The starting design is a nanobody (VHH) of 121 residues, directed at a DUF1643 domain-containing protein from Alphaproteobacteria.

Target: MSAVLSPCENYRYRLERNVSMFGPVAAVIMVNPSTADAEVDDATIRRVVGFGKRLGWSKVIVGNVFAYRATDIRHLARASDPVGPDNAMHLREILEAAEVTIVAWGTLSKLPVGLREQWRIVSETAESLTVPLKCFGVTKDGHPRHPLMISYQTALEDWCGV

Starting design: QVQLQESGGGLVQAGGSLRLSCAASGRGFSILRTGWFRQAPGTEREFVAAILWSDGSTYYADSVKGRFTISIDKAKNTVYLQMNSLKPEDTAVYYCAALVIDSDDNFAYYWGQGTQVTVSS

The two are predicted to dock like this:
Amino acid sequence: MSAVLSPCENYRYRLERNVSMFGPVAAVIMVNPSTADAEVDDATIRRVVGFGKRLGWSKVIVGNVFAYRATDIRHLARASDPVGPDNAMHLREILEAAEVTIVAWGTLSKLPVGLREQWRIVSETAESLTVPLKCFGVTKDGHPRHPLMISYQTALEDWCGV
Amino acid sequence: QVQLQESGGGLVQAGGSLRLSCAASGRGFSILRTGWFRQAPGTEREFVAAILWSDGSTYYADSVKGRFTISIDKAKNTVYLQMNSLKPEDTAVYYCAALVIDSDDNFAYYWGQGTQVTVSS
Repeated sequence: MSAVLSPCENYRYRLERNVSMFGPVAAVIMVNPSTADAEVDDATIRRVVGFGKRLGWSKVIVGNVFAYRATDIRHLARASDPVGPDNAMHLREILEAAEVTIVAWGTLSKLPVGLREQWRIVSETAESLTVPLKCFGVTKDGHPRHPLMISYQTALEDWCGV
Repeated sequence: QVQLQESGGGLVQAGGSLRLSCAASGRGFSILRTGWFRQAPGTEREFVAAILWSDGSTYYADSVKGRFTISIDKAKNTVYLQMNSLKPEDTAVYYCAALVIDSDDNFAYYWGQGTQVTVSS
């Protein structure tokens, strides 16, 4: 169980949770981190681990479109660099390590307007690595649903972008 | 709650075969995965095999790969372990384990009581 935070602790680039003795390593890429760290789960991370138990993952690696830690997504605009200087490197390493990759950053309308294209870095990195993307369904704008409010019975499906 | 009952253990000569069964009983649950573990005297319990009930994916310890086969019968809520080409070092108590989910989305692990397998040389 681990997390990779910046020295100032304003950024979380990576969070790992063991789920089972066997099964694939999964990645889940969401919008931005909240309160979970190396030892403490929040409601979202507990939900991700539950999906890991349902789907038979050995480990889940959590990454984010923006590494800046904020419970209110609108506060991303007050960070001078909401992505984080090391996030691109960590995203690439996460995508390389995972055997199944789930995207789950939710609807873009909740983001400040200037940040609504950043998801493309995840999509482009996955394409360059030939990593297929899956999701738990899409929002009205075609973006992958956040896991917090969906049933554990929800199946994975391919996500090809908008 | 869920109860797991193993059967099919016994005494067999080296090179022989046994088939273990583990039947799950109870109400209000769905099985997500089942597995077999074993423990010889003076050792830690070790993983043998597991199967995911959703897609049938199987996993084996290196020591049994190619000799043991795990399978399920969903209609009977039963997992099987076919053990072929048995060796004296396979001698152990074999335990069935299951991860289940109930109707309230709570996960739980259950263990059986174990069944003795003895392989004579």

Numbering is sequential along each chain, with no antibody scheme, and replacements are always in the binder. The binder's Arg33, Phe47, Ala50 and Tyr59 gather around Phe22 in a target loop. Its Leu32 and Phe107 meet a target helix at Arg54 and Lys53, respectively, while CDR3 also reaches target Tyr152. All structures and effects come from comparing computer predictions, and none has been measured.

## Variant 1: Phe107Glu

Phe107, in CDR3, lies against target Gly50, Lys53 and Tyr152. Replacing it with glutamate signals a large predicted loss of affinity. No reliable binding pose emerges. A carboxylate might pair with lysine, but it probably cannot make up for the ring's broad nonpolar surface.

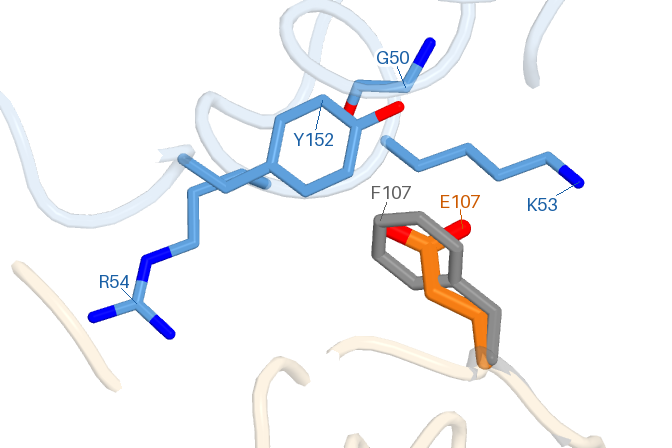
Phe107Glu, overlaid on the earlier pose, with the old side chain gray, the new one orange and target Gly50, Lys53, Arg54 and Tyr152 blue. Each close-up shows one of several predicted models, with close polar atoms joined by dashes; a bond that most other predictions lack is treated as absent in the text.

## Variant 2: Leu32Met+Tyr59Ile

Leu32, in CDR1, rests on target Arg54, and Tyr59, in CDR2, covers target Phe22 and Gly23. Compared with the best design so far, the pair is predicted to reduce affinity sharply. The complex cannot be placed with confidence. Both new side chains are hydrophobic, suggesting that this property alone is insufficient, though either could be responsible.

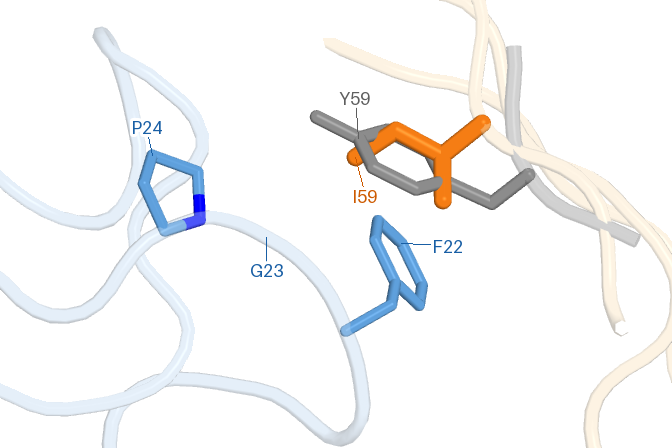
Tyr59Ile beside target Phe22, Gly23 and Pro24.

## Variant 3: Leu52Ile+Tyr59Gly

Leu52, in CDR2, touches target Gly56, near Tyr59's contacts with target Phe22 and Gly23. Given both replacements, binding is expected to fall far short of the best design so far. The pose is uncertain. Glycine removes the ring entirely and isoleucine moves a branch toward the backbone, and their effects cannot be separated.

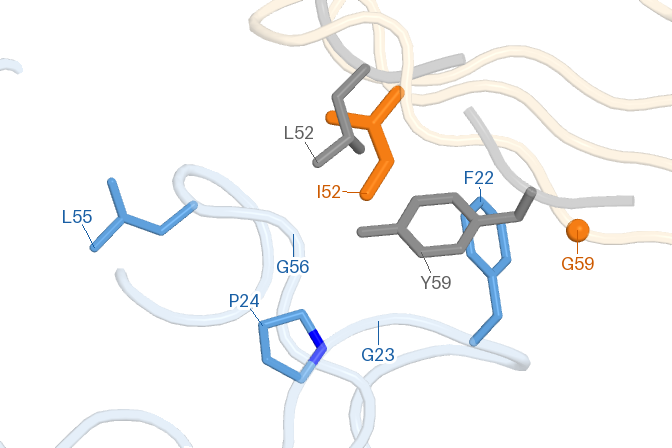
Leu52Ile+Tyr59Gly near target Phe22, Gly23, Pro24, Leu55 and Gly56.

## Variant 4: Tyr59Thr

Here Tyr59 alone changes, at its seat on target Phe22 and Gly23. After the replacement, the binder shows a large loss in predicted affinity. No dependable pose is found. Threonine keeps a hydroxyl but lacks the reach and flat face that probably let tyrosine lie along this loop.

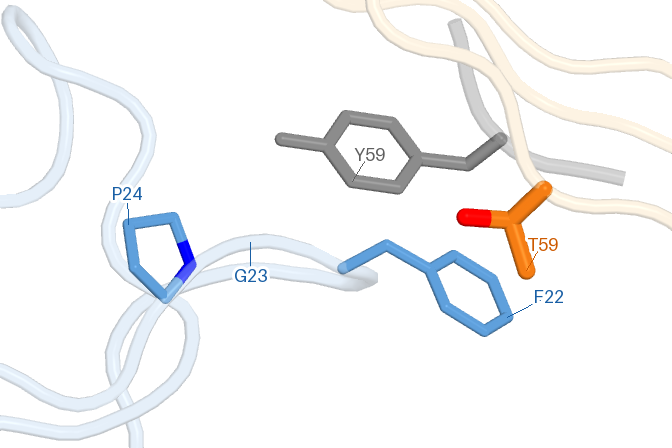
Tyr59Thr with target Phe22, Gly23 and Pro24.

## Variant 5: Leu32Gly+Phe107Tyr

Leu32 contacts target Arg54, and Phe107 contacts target Gly50, Lys53 and Tyr152. When both replacements are introduced, modelled binding is greatly weakened. The binder's placement becomes doubtful. Losing leucine's packing or adding a hydroxyl to the ring could each be costly.

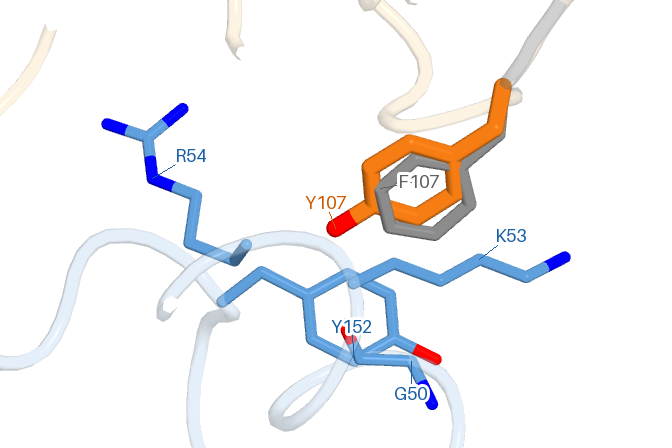
Phe107Tyr, overlaid on the earlier pose, near target Gly50, Lys53, Arg54 and Tyr152.

## Variant 6: Ala50Trp+Phe107Leu

Ala50, in CDR2, sits against target Phe22, while Phe107 spans target Gly50, Lys53 and Tyr152. For this binder, the combination is predicted to hinder binding severely. There is no trustworthy pose. Tryptophan may crowd the target's ring, or leucine may cover too little at binder position 107.

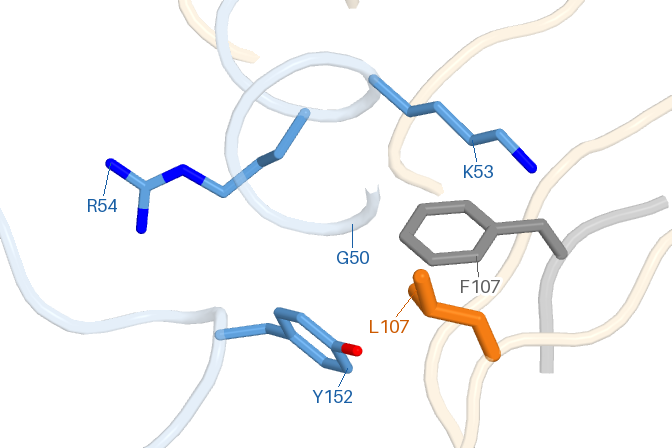
Phe107Leu beside target Gly50, Lys53, Arg54 and Tyr152.

## Variant 7: Leu32Phe

This replacement puts a ring where Leu32 meets target Arg54. The prediction flags a steep drop in affinity. The complex has no well-defined arrangement. Aromatic rings often stack on arginine, but this site may lack room for one.

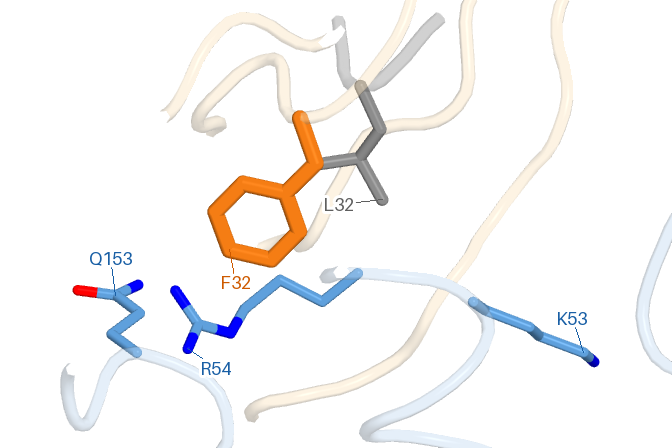
Leu32Phe with target Lys53, Arg54 and Gln153.

## Variant 8: Leu99Ile

Leu99, in CDR3, only grazes target Lys53. Relative to the best design so far, isoleucine is predicted to lower affinity greatly. No reliable pose results. So light a contact does not explain this, although branching near the backbone might disturb the CDR3 loop.

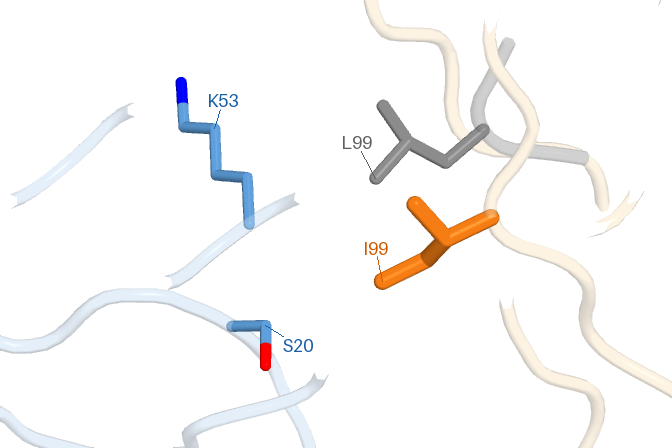
Leu99Ile near target Ser20 and Lys53.

## Variant 9: Arg33Thr

Arg33, in CDR1, leans on target Phe22 and hydrogen-bonds to the backbone of target Lys53. With threonine here, the variant is expected to surpass the best design so far by a wide margin.

Thr33 keeps the Phe22 contact without the hydrogen bond, and the pose shifts. Binder Phe37 now meets target Phe22, while binder Phe47 and Tyr59 leave it. Tyr59 reaches target Pro24, binder Leu52 leaves target Gly56, and binder Tyr109 hydrogen-bonds to the backbone of target Met21. Removing the long, charged arginine plausibly lets the target loop settle better against the framework. Arg33Thr is carried forward.

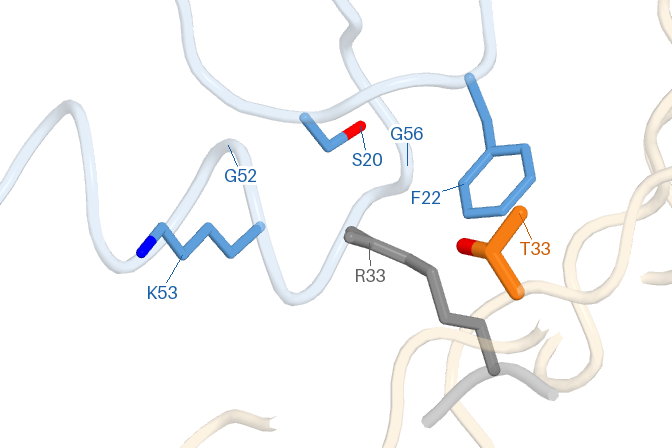
Arg33Thr among target Ser20, Phe22, Gly52, Lys53 and Gly56.

## Variant 10: Gly35Leu+Ile101Trp

In the new pose, binder Gly35 brushes target Phe22, and binder Ile101 lightly touches target Arg54. After both replacements, predicted affinity lies far below that of the best design so far. The pose cannot be established. Each adds bulk, and either might obstruct the fit.

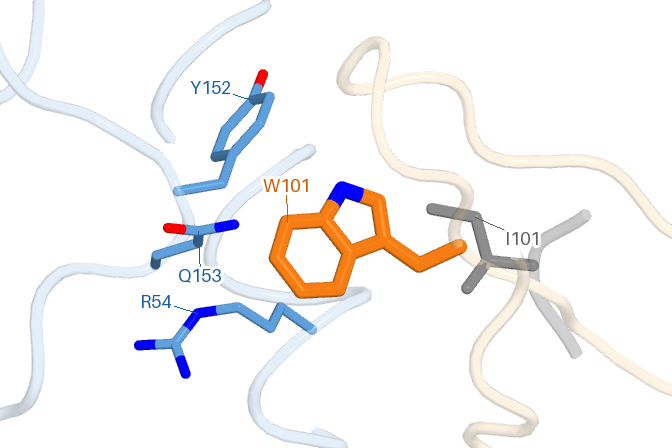
Ile101Trp near target Arg54, Tyr152 and Gln153.

## Variant 11: Phe107Ser

Phe107 now rests on target Lys53. When serine is introduced, modelled binding is weakened. Ser107 hydrogen-bonds to that lysine, while on target Phe22 binder Phe47 gains contact and binder Tyr109 loses it. The new bond apparently does not repay the loss of a ring against lysine's hydrocarbon stem.

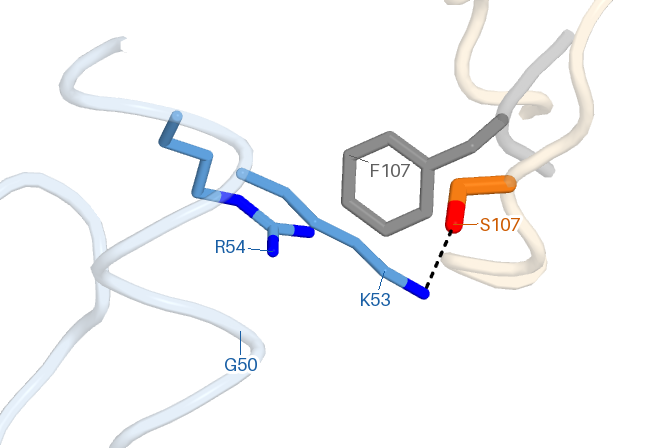
Phe107Ser with target Gly50, Lys53 and Arg54.

## Variant 12: Leu52Tyr

Leu52 now lies against target Leu55. For this binder, tyrosine is predicted to hinder binding strongly. Tyr52 touches target Phe22 and Gly56 and hydrogen-bonds to the Phe22 backbone, but the pose shifts. Binder Phe47 and Tyr59 return to Phe22, binder Phe37 leaves it, and binder Tyr109 loses its bond to target Met21. The larger ring seems to push the complex toward its starting arrangement.

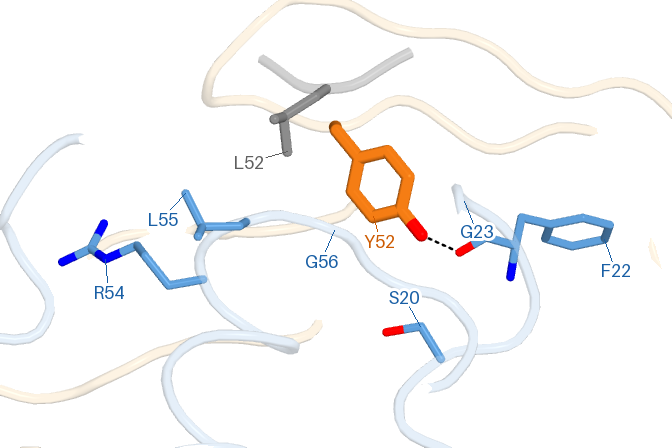
Leu52Tyr among target Ser20, Phe22, Gly23, Arg54, Leu55 and Gly56.

## Variant 13: Ile101Phe

Ile101, in CDR3, makes only glancing contact with target Arg54. The forecast for phenylalanine is a loss of affinity. Phe101 reaches target Tyr152 and the pose moves, separating binder Phe37 from target Phe22 and binder Tyr109 from target Met21. The added aromatic contact probably costs more at the target loop than it earns.

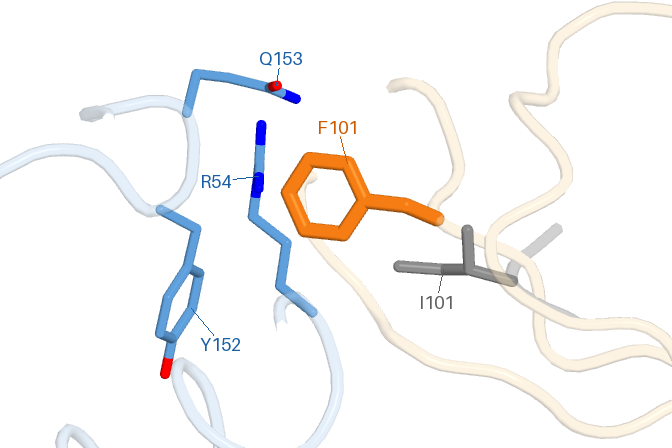
Ile101Phe beside target Arg54, Tyr152 and Gln153.

## Variant 14: Leu52Phe+Tyr59Arg

Leu52 contacts target Leu55, and Tyr59 lies along target Gly23 and Pro24. Compared with the best design so far, this pair is predicted to reduce affinity heavily. No convincing pose remains. Earlier variants suggest that both adding a ring at binder position 52 and removing one at 59 could contribute.

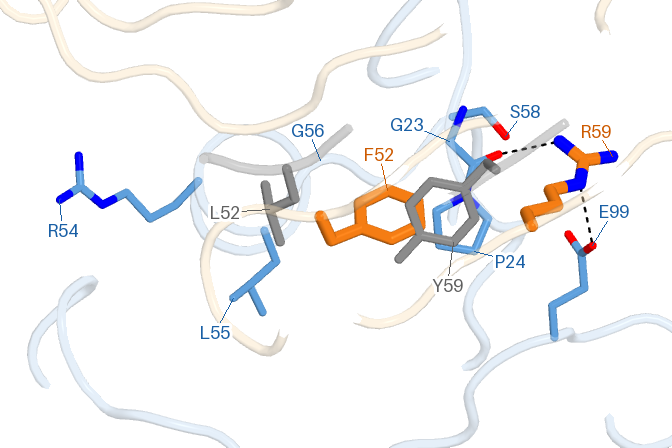
Leu52Phe+Tyr59Arg near target Gly23, Pro24, Arg54, Leu55, Gly56 and Glu99.

## Variant 15: Ala97Asn+Phe107His

Ala97, in CDR3, skims target Met21 and Phe22, while Phe107 rests on target Lys53. Given these replacements, binding is expected to fall well short of the best design so far. Asn97 holds no lasting contact, and His107 meets target Gly50, Lys53 and Tyr152 in a shifted pose. Again, binder Phe37 leaves target Phe22 and binder Tyr109 leaves target Met21. Either newly polar residue could be unsettling the fit.

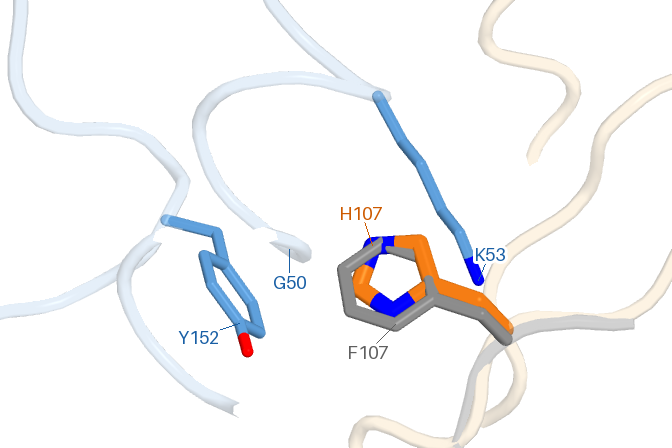
Phe107His, with the old binder overlaid on the new pose, near target Gly50, Lys53 and Tyr152.

## Variant 16: Leu52Asn+Asp55Gly

In CDR2, Leu52 touches target Leu55, whereas Asp55 has no persistent target contact. After both replacements, the binder shows a predicted gain in affinity over the best design so far.

Asn52 keeps the Leu55 contact and hydrogen-bonds to the backbone of target Arg54. Binder Tyr59 adds packing and a hydrogen bond with target Glu99. A compact amide may suit the helix end, and Gly55, though it makes no steady contact, may ease the CDR2 turn. Neither can take sole credit, and both are kept.

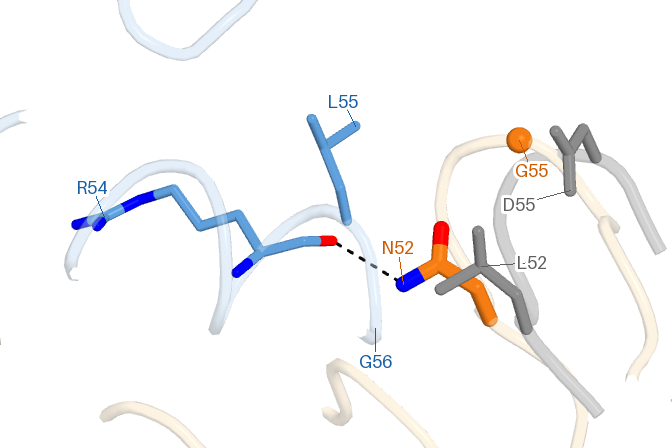
Leu52Asn+Asp55Gly with target Arg54, Leu55 and Gly56.

## Variant 17: Ala50Ser+Ser103Val

Ala50 sits against target Phe22, while Ser103, in CDR3, has no stable target contact. When both replacements enter the best design so far, modelled binding improves.

Ser50 retains the Phe22 contact and hydrogen-bonds to the backbone of target Gly23. Val103 makes no lasting contact, and binder Asp105 loses a salt bridge with target Arg54. Serine plausibly adds a bond with little extra bulk, although valine may contribute indirectly. Both are kept.

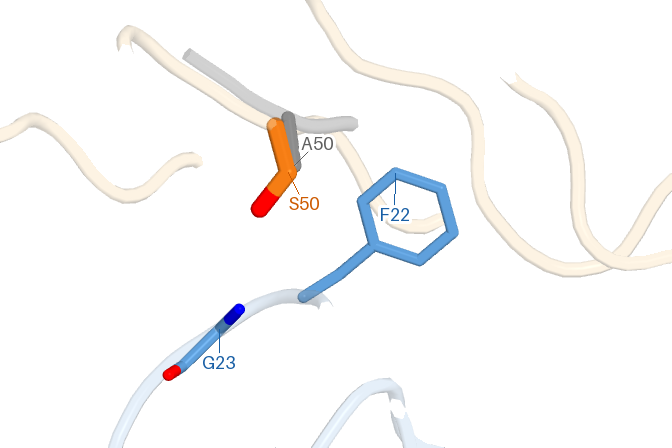
Ala50Ser beside target Phe22 and Gly23.

## The resulting design

The best design overall carries Arg33Thr+Ala50Ser+Leu52Asn+Asp55Gly+Ser103Val. It is predicted to bind far better than the starting design, with a confidently modelled interface.

Final design: QVQLQESGGGLVQAGGSLRLSCAASGRGFSILTTGWFRQAPGTEREFVASINWSGGSTYYADSVKGRFTISIDKAKNTVYLQMNSLKPEDTAVYYCAALVIDVDDNFAYYWGQGTQVTVSS

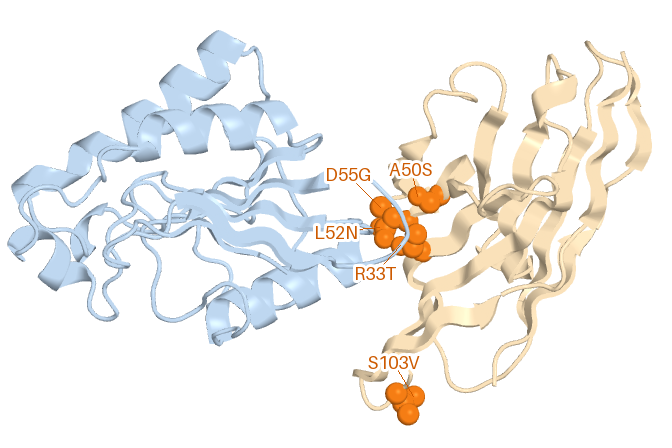
The final complex, with the target pale blue, the binder pale orange and side chains that differ from the start as orange spheres.

## What this target asks of a binder

The predictions favor enclosing target Met21 and Phe22. Binder Thr33, Phe37, Phe47, Ser50, Ala97, Leu99 and Tyr109 surround Phe22, while Phe37, Tyr109 and Trp111 meet Met21. Small side chains at binder positions 33 and 50 appear to leave room for this fit.

Hydrogen bonds to the target backbone accompany the favored pose: binder Tyr109 to Met21, Ser50 to Gly23 and Asn52 to Arg54. The predictions also favor keeping binder Tyr59 along target Gly23, Pro24 and Glu99, binder Leu32 on target Arg54, and binder Leu99 and Phe107 on target Lys53.

They disfavor the rings tried at binder positions 32, 52 and 101, isoleucine at 99, threonine at 59, and glutamate or serine at 107. Above all, they argue against gaining a local contact at the cost of the grip on target Met21 and Phe22.